The starting design is a nanobody directed at 2-amino-4-hydroxy-6-hydroxymethyldihydropteridine pyrophosphokinase from Rhodospirillales, and its three CDR loops sit across a helix and the neighbouring strands of the enzyme. All structures and binding outcomes here come from computation, not measurement.

Target sequence: MVRVYLALGGNLGDRHLSLETAIDRLQEHVVIDQQSGIYETAPMYVADQPAFLNMVVSGVTDLTPLALLDFLKRLESEIGRVPSVVNGPRQIDLDILFFGDTVLNSERLTLPHPRIAERAFVLVPLCDIAPDLIGPTEPLSISQLLAQVPGRDTVQPCV

Starting binder: QVQLQESGGGLVQAGGSLRLSCAASGTSSYIYVMGWYRQAPGKEREFVATIRLSGRTEYADSVKGRFTISRDNAKNTVYLQMNSLKPEDTAVYYCAVSVRIPINPRGEFDYWGQGTQVTVSS

Predicted complex (target, then binder):
Amino acid sequence: MVRVYLALGGNLGDRHLSLETAIDRLQEHVVIDQQSGIYETAPMYVADQPAFLNMVVSGVTDLTPLALLDFLKRLESEIGRVPSVVNGPRQIDLDILFFGDTVLNSERLTLPHPRIAERAFVLVPLCDIAPDLIGPTEPLSISQLLAQVPGRDTVQPCV
Amino acid sequence: QVQLQESGGGLVQAGGSLRLSCAASGTSSYIYVMGWYRQAPGKEREFVATIRLSGRTEYADSVKGRFTISRDNAKNTVYLQMNSLKPEDTAVYYCAVSVRIPINPRGEFDYWGQGTQVTVSS
């Protein structure tokens, strides 16, 4: 089994219900053992859409990277990903942040996720559960990346 | 801090019914799981029922078909309708809530009430 870190986010519908449903369904193939707090963030790209809830979980899986991607895409569809503008309202988004030490760059999947260091809404919750993690393509730990990321003030605990 | 207040306990004859309620207050956190546990004298606290935000429920085998858990999310209140009560149901009933999304089938609970006594006479 390989340790994975997954980002969950969404800003459409009952956001708490979507997160609960996603975590329940993820356990079909991921043995989750850590979860971050839940954070609320303002949308960066489309004005006047609802705030996002964001969180990160970690666990172990027997799935391959692409099988995990397929599973996550199926869950997004089943929980109700609706057509929207790019970066617009979403019922749930599920992203693979890390898949052990795997480095992959293919048409369907890039690992580690290419945008981790740029996204406060990922780094804040990821730091809850893995502050000392150093990914295979990055010299800095999660806590160090968080210290330098712009937009940290837009990510607030959802309590 | 979340504060839990149970109500609805009391004395009832076997075959009777009671409805327990538990209101959560003082929370700045969203409540994902609400549930009921019970403890008879000289026994360990045991699981009775849980209900998730989605409405999904879990019940102990000993109460299935007799007890019904429900929740009112607007009031942060959980209910336990107990029908066909037996002397074996005599216990202190505890309300519990979780402010974390459950990763175990029955959840892990962050806050507990003080309990309400249910006594079923034969």
């Amino acid at each position: 089994m390989v340790r994975v870190y997954l980002a969950l986010g969404g800003n459409l519908g009952d956001r708490h219900l979507s997160l609960e449903t996603a975590i329940d369904r993820l356990q079909e193939h991921v043995v989750i053992d850590q979860q971050s707090g839940i954070y609320e963030t303002a949308p960066m790209y489309v004005a006047d859409q609802p705030a996002f809830l964001n969180m990160v979980v970690s666990g172990v899986t027997d799935l391959t990277p692409l099988a995990l991607l397929d599973f996550l895409k199926r869950l997004e569809s089943e929980i109700g990903r609706v057509p929207s503008v790019v970066n617009g309202p979403r019922q749930i988004d599920l992203d693979i942040l890390f898949f052990g030490d795997t480095v992959l760059n293919s048409e369907r999947l890039t690992l580690p996720h290419p945008r981790i260091a740029e996204r406060a809404f990922v780094l804040v919750p990821l730091c809850d559960i893995a502050p000392d993690l150093i990914g295979p393509t990055e010299p800095l730990s999660i806590s160090q990346l968080l210290a330098q990321v712009p937009g940290r003030d837009t990510v607030q605990p959802c309590v | 801090q979340v504060q839990l207040q149970e109500s609805g306990g009391g004395l009832v004859q076997a075959g009777g019914s009671l409805r327990l309620s538990c209101a959560a207050s003082g929370t700045s956190s969203y409540i994902y799981v609400m549930g009921w546990y019970r403890q008879a004298p000289g026994k360990e606290r045991e699981f009775v029922a849980t209900i998730r935000l989605s409405g999904r429920t879990e019940y102990a085998d000993s109460v299935k078909g007799r007890f019904t858990i429900s929740r009112d999310n607007a009031k942060n209140t959980v209910y336990l309708q107990m029908n066909s009560l037996k002397p074996e149901d005599t216990a202190v009933y505890y309300c519990a809530v979780s402010v974390r999304i459950p990763i175990n089938p029955r959840g892990e609970f962050d806050y507990w009430g003080q309990g309400t006594q249910v006594t079923v006479s034969s």

Numbering is sequential along each chain and follows no antibody scheme. In the binder's CDR1, Tyr30 and Tyr32 meet target His16 on the helix. CDR2 follows that helix past target Leu17, Glu20 and Asp24, while CDR3 sets Ile101 between helix and strands. Each candidate is made from, and compared with, the best design so far, called the reference.

The first candidate, Y30F, removes the hydroxyl from a ring that rests on target His16. The predicted affinity improves over the reference. Phe30 keeps the same contact, so the contacts do not explain the gain, though the hydroxyl appears dispensable. Y30F is carried forward.

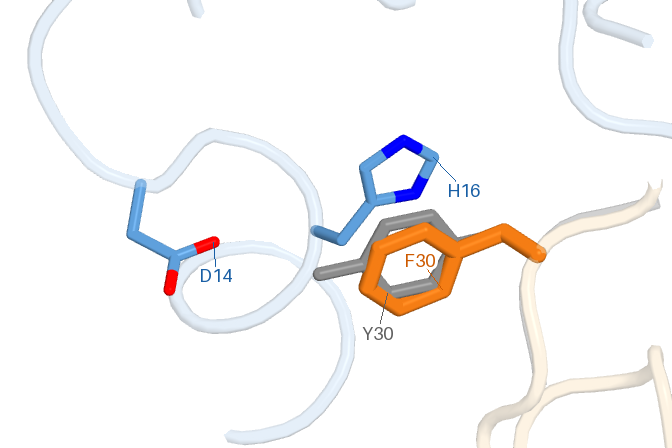
Y30F beside target Asp14 and His16, with the old side chain gray, the new one orange and target residues blue. Here and below, any dashes link polar atoms that lie close in one sampled model; only those that persist from model to model count as bonds in the text.

Next come I101L, P102R and I103Y. Binder Ile101 nestles among target Leu19, Glu20, Ile23, Ile38 and Met55, Pro102 only grazes the surface, and Ile103 lies against target Ile32 and Asp33. With these changes, affinity is expected to decrease. Tyr103 adds hydrogen bonds, but Arg102 hardly engages and Leu101 loses target Met55. A poorer fit at 101 may contribute, and the reference stands.

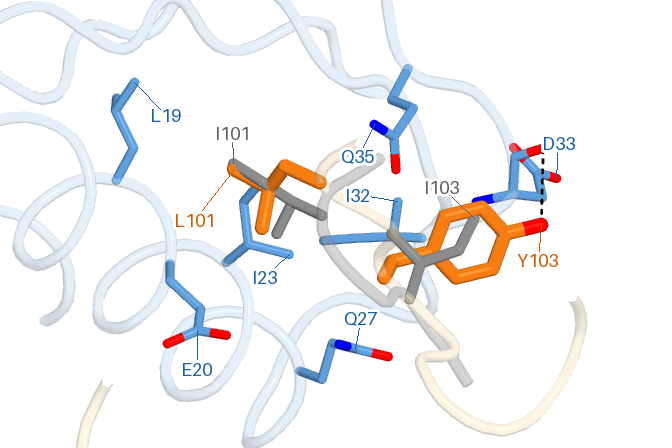
I101L and I103Y among target Leu19, Ile23, Ile32, Asp33 and Gln35.

L53N replaces a leucine lying on target His16 and Leu17, and R56H replaces an arginine salt-bridged to target Asp24. Once both are made, binding is expected to stay about level with the reference. Asn53 hydrogen-bonds to target Glu20, perhaps offsetting lost contacts, while His56 finds no lasting partner. Neither change is kept.

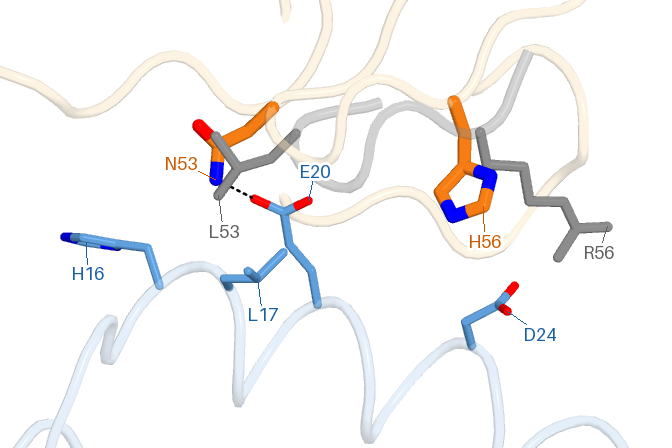
L53N and R56H with target His16, Leu17, Glu20 and Asp24.

R52Y alters the binder's other salt bridge to target Asp24, and I101R alters the isoleucine between helix and strands. The pair leaves the predicted hold far looser and is dropped. The model cannot place this binder reliably. Putting a charge among nonpolar side chains and losing an ion pair are both plausible costs.

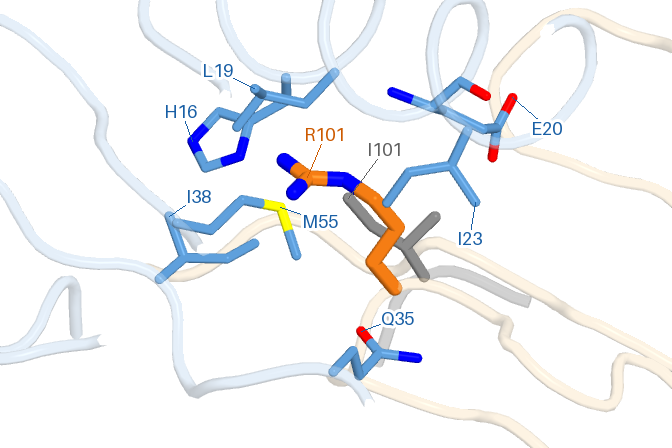
I101R, laid onto the earlier design's pose, among target Leu19, Ile23, Ile38 and Met55.

F30L and Y32S remove both binder rings at target His16, including one, Tyr32, that hydrogen-bonds to it and touches target Ile38. The affinity prediction is a large decline, so the reference stays. No dependable binding geometry emerges, which suggests that one or both rings help seat CDR1.

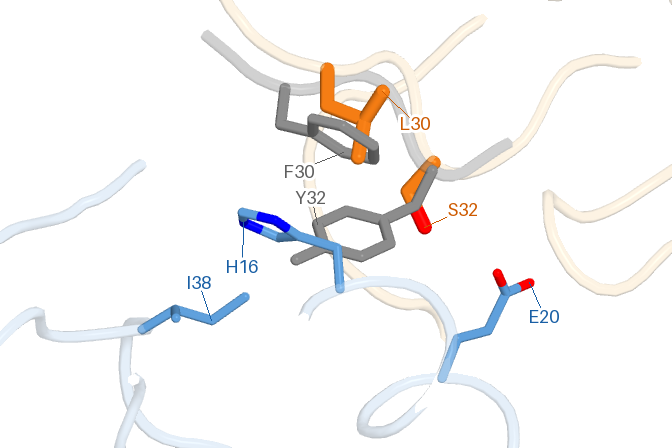
Y32S and F30L near target His16, Glu20 and Ile38.

Another candidate combines S29F, at a serine that brushes target Val159, with F30Y at target His16 and I103E at target Ile32 and Asp33. In this case, computed affinity falls steeply. Phe29 has no stable contact, Tyr30 stays on His16, and Glu103 trades packing for a hydrogen bond to target Gln35. That trade may add to the cost of undoing Y30F, and nothing is kept.

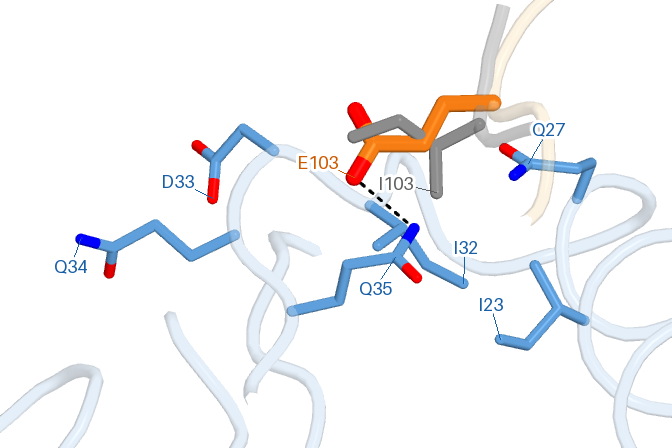
I103E beside target Ile32, Asp33 and Gln35.

F30L, R52T and S54R alter the ring on target His16, a salt bridge to target Asp24 and a serine with a backbone hydrogen bond to target Glu20. Taken together, they are expected to weaken binding greatly, and they are discarded. The modelled placement is too uncertain to read contacts from or to apportion blame.

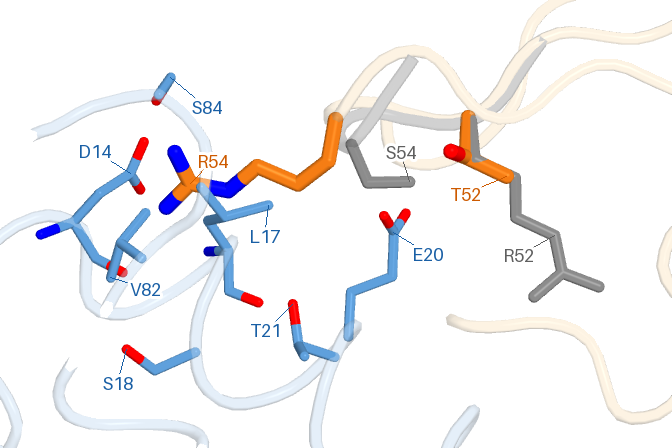
S54R and R52T, laid onto the earlier design's pose, near target Leu17, Glu20 and Thr21.

F30Y returns the hydroxyl beside target His16, while I103F enlarges the side chain on target Ile32 and Asp33. The pair leaves the modelled grip much looser than that of the reference, which remains. Phe103 extends to target Gln27, Gln34 and Gln35, but binder Ile101 loses target Met55. The larger ring may shift CDR3, although F30Y is itself unfavorable.

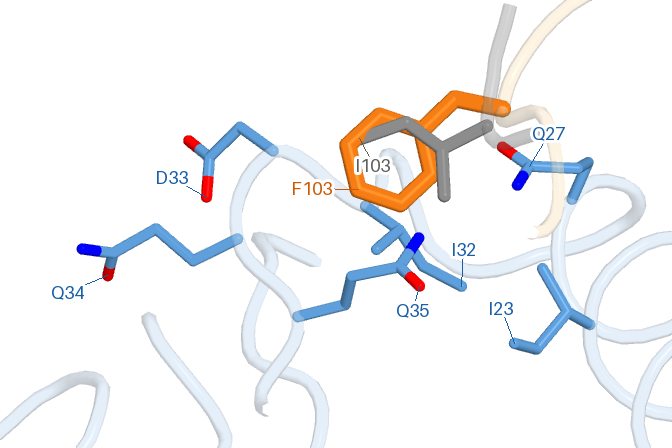
I103F with target Gln27, Ile32, Asp33, Gln34 and Gln35.

R52K keeps a positive charge facing target Asp24, and P102I replaces a proline that skims target Glu20, Ile23 and Gln27. The predicted affinity is an improvement over the reference. Lys52 retains the salt bridge and also lies against Asp24. Ile102 settles on target Ile23, Ile32 and Gln35, with a backbone hydrogen bond to Gln35, while binder Ile103 gives up its contacts. Unlike proline, isoleucine offers a backbone NH and a projecting nonpolar side chain. Both may help, but the two changes are not tested separately. Both enter the reference.

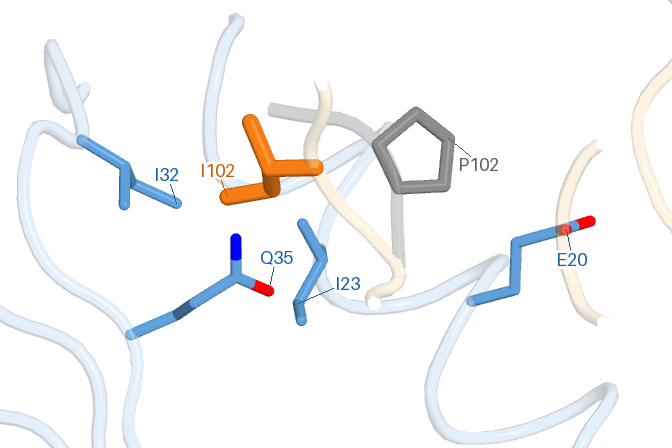
P102I among target Glu20, Ile23, Ile32 and Gln35.

F30L alone swaps the ring on target His16 for a branched aliphatic group. With this change, affinity is predicted to drop sharply. Leu30 still touches His16, so the mere presence of a contact explains little. A flat ring probably suits the histidine's flat imidazole better, and Phe30 stays.

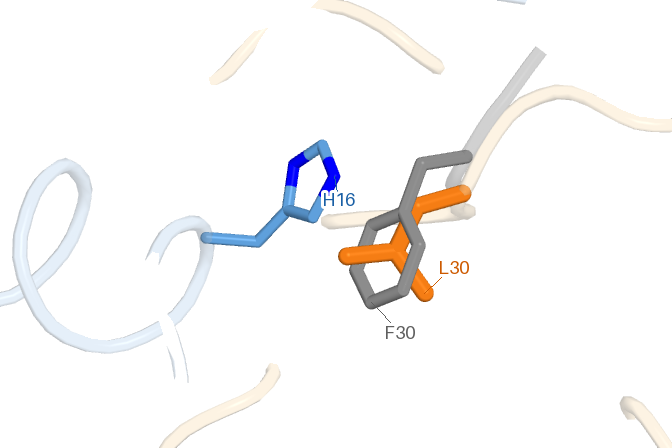
F30L against target His16.

S28T adds a methyl group to a serine now only lightly touching target Val159. For this variant, binding is expected to remain about level with the reference. Thr28 is just as marginal, as seems reasonable at the rim of an interface, and is not adopted.

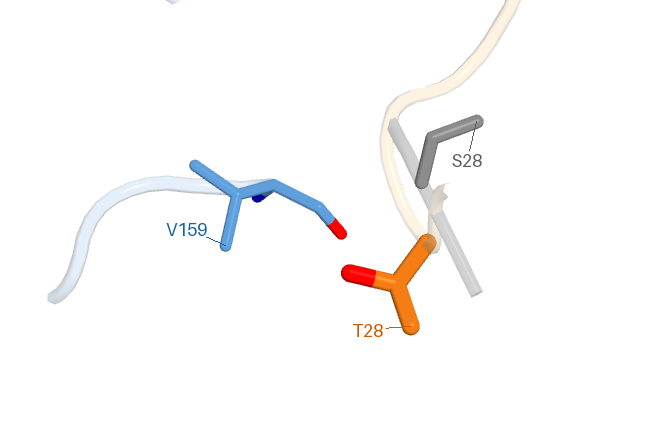
S28T next to target Val159.

Y32H shrinks the ring spanning target His16 and Ile38, and I102E puts an acid where isoleucine meets target Ile23 and Ile32. Together they leave the computed hold far looser and are set aside. No trustworthy arrangement is found. One possible cost is stripping water from a carboxylate on a nonpolar surface.

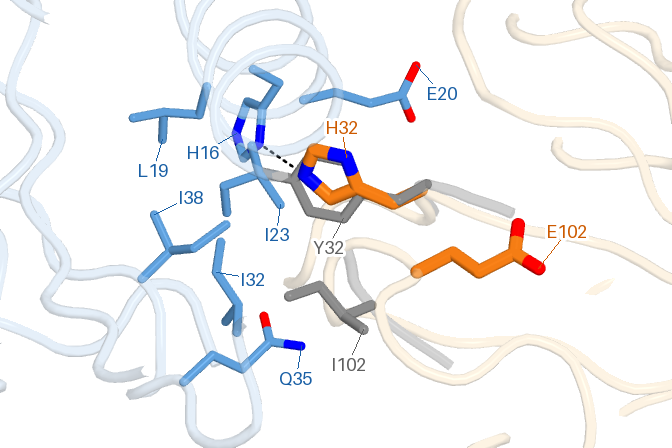
Y32H and I102E near target His16, Ile23, Ile32 and Ile38.

F30Y and Y32H alter both rings at target His16, while I102S shortens the side chain on target Ile23, Ile32 and Gln35. The affinity forecast is a large decline, and the reference is retained. Tyr30 stays on His16. His32 hydrogen-bonds to target His16 and Glu20 but loses Ile38, and Ser102 disengages as binder Ile103 regains target Ile32. The extra polar bond apparently cannot repay the combined losses.

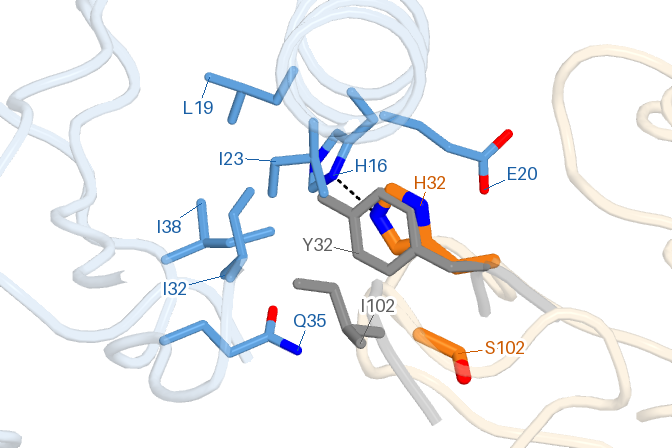
Y32H and I102S with target His16, Glu20, Ile23, Ile32 and Ile38.

S54R replaces a serine that now hydrogen-bonds to target Glu20 through both backbone and side chain. With arginine there, predicted affinity decreases greatly. Arg54 keeps the backbone bond and reaches target Leu17, but loses the side-chain bond and forms no salt bridge. A short, well-placed hydroxyl seems to serve Glu20 better than a long cation, so Ser54 stays.

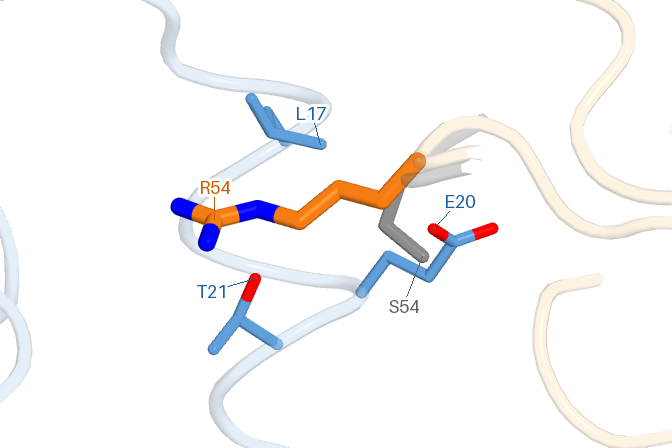
S54R beside target Leu17, Glu20 and Thr21.

S29N, Y32A and L53N change a serine grazing target Cys158 and Val159, the tyrosine on target His16 and Ile38, and the leucine on target His16 and Leu17. Once all three are included, binding is expected to fall far below the reference. The binder finds no convincing position, possibly because two supports around His16 vanish together. None is kept.

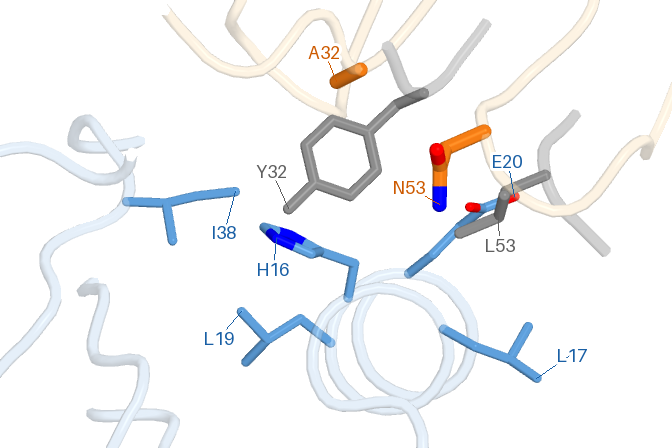
L53N and Y32A near target His16, Leu17, Glu20 and Ile38.

S29F changes that same peripheral serine, while I103V and P105V alter CDR3 residues with no persistent target contact. They leave the predicted hold tighter, and all three join the reference. Phe29 only brushes target Val159 and neither valine engages steadily, so the contacts do not account for the gain.

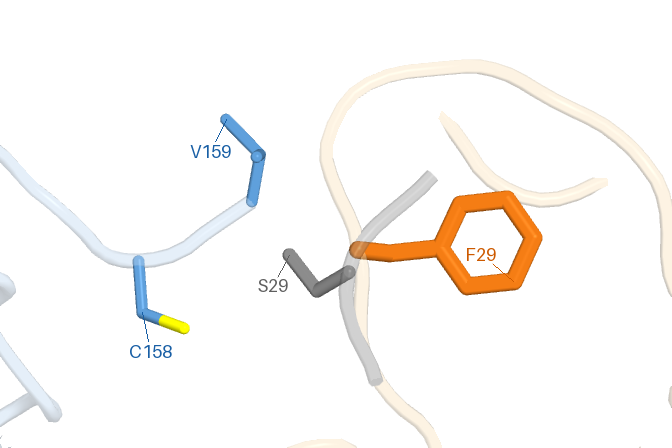
S29F beside target Cys158 and Val159.

L53N by itself replaces the leucine covering target His16 and Leu17. In this setting, affinity is expected to decrease steeply, so Leu53 stays. Asn53 hydrogen-bonds to target Glu20 but abandons the leucine's packing, and binder Lys52 no longer lies closely against target Glu20 and Asp24. Since L53N is tolerated alongside R56H in the earlier Arg52 design, its cost probably depends on the surrounding residues.

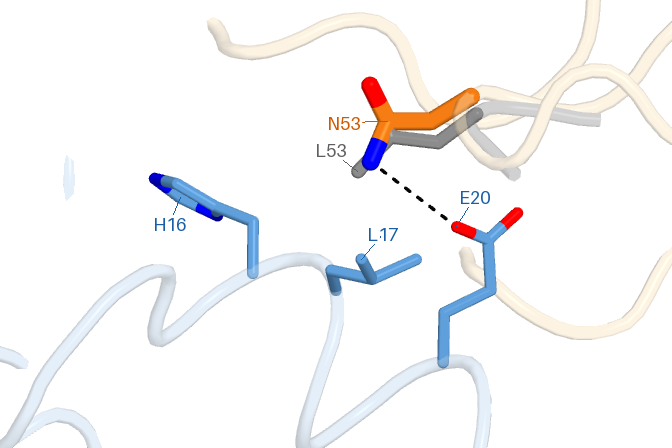
L53N with target His16, Leu17 and Glu20.

F30Y and I102P restore two starting residues, one at target His16 and one where isoleucine covers target Ile23, Ile32 and Gln35. With both restored, binding is expected to be far weaker than in the reference. Tyr30 keeps His16, but Pro102 merely skims the target. Binder Val103 picks up target Ile32, while binder Ser28 and Arg100 lose target Val159 and Gln35, respectively. The result fits the earlier gains involving these positions, and neither reversal is kept.

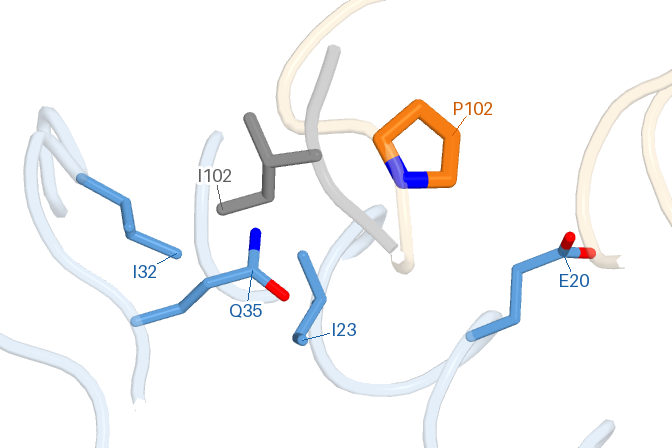
I102P among target Glu20, Ile23, Ile32 and Gln35.

The best design overall carries S29F, Y30F, R52K, P102I, I103V and P105V, and is predicted to bind far better than the start, with a confidently modelled interface.

Final binder: QVQLQESGGGLVQAGGSLRLSCAASGTSFFIYVMGWYRQAPGKEREFVATIKLSGRTEYADSVKGRFTISRDNAKNTVYLQMNSLKPEDTAVYYCAVSVRIIVNVRGEFDYWGQGTQVTVSS

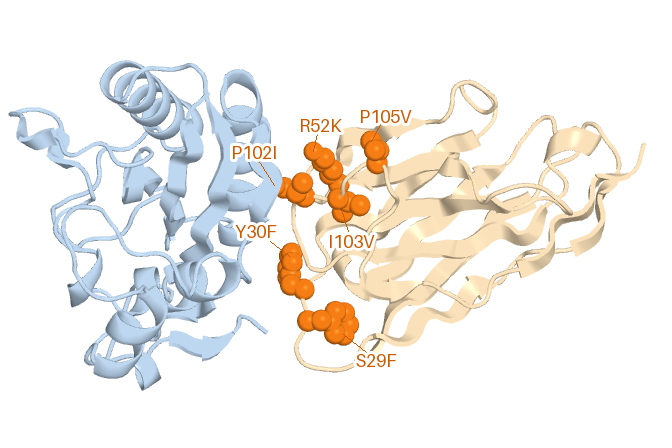
The final complex, with the target pale blue, the binder pale orange and side chains that differ from the start as orange spheres.

For this target, the predictions favor aromatic rings around its His16: phenylalanine at binder position 30, in preference to tyrosine or leucine, and tyrosine at 32, although that residue is only ever replaced alongside others. Along the helix, they favor binder Leu53 over target His16 and Leu17, a small hydrogen-bonding serine at 54 for target Glu20, and a positive side chain at 52 for target Asp24. In CDR3, they favor isoleucines at 101 and 102, which cover the nonpolar patch of target Leu19, Ile23, Ile32, Ile38 and Met55 and make backbone hydrogen bonds to target Gln35.

The predictions argue against arginine at binder position 54 and, in the final background, asparagine at 53. On the evidence of combined changes, they also disfavor shrinking 32, placing a charge at 101 or 102, serine or proline at 102, and an aromatic or acidic residue at 103. Extra hydrogen bonds bring no predicted gain here when they come at the expense of close nonpolar packing.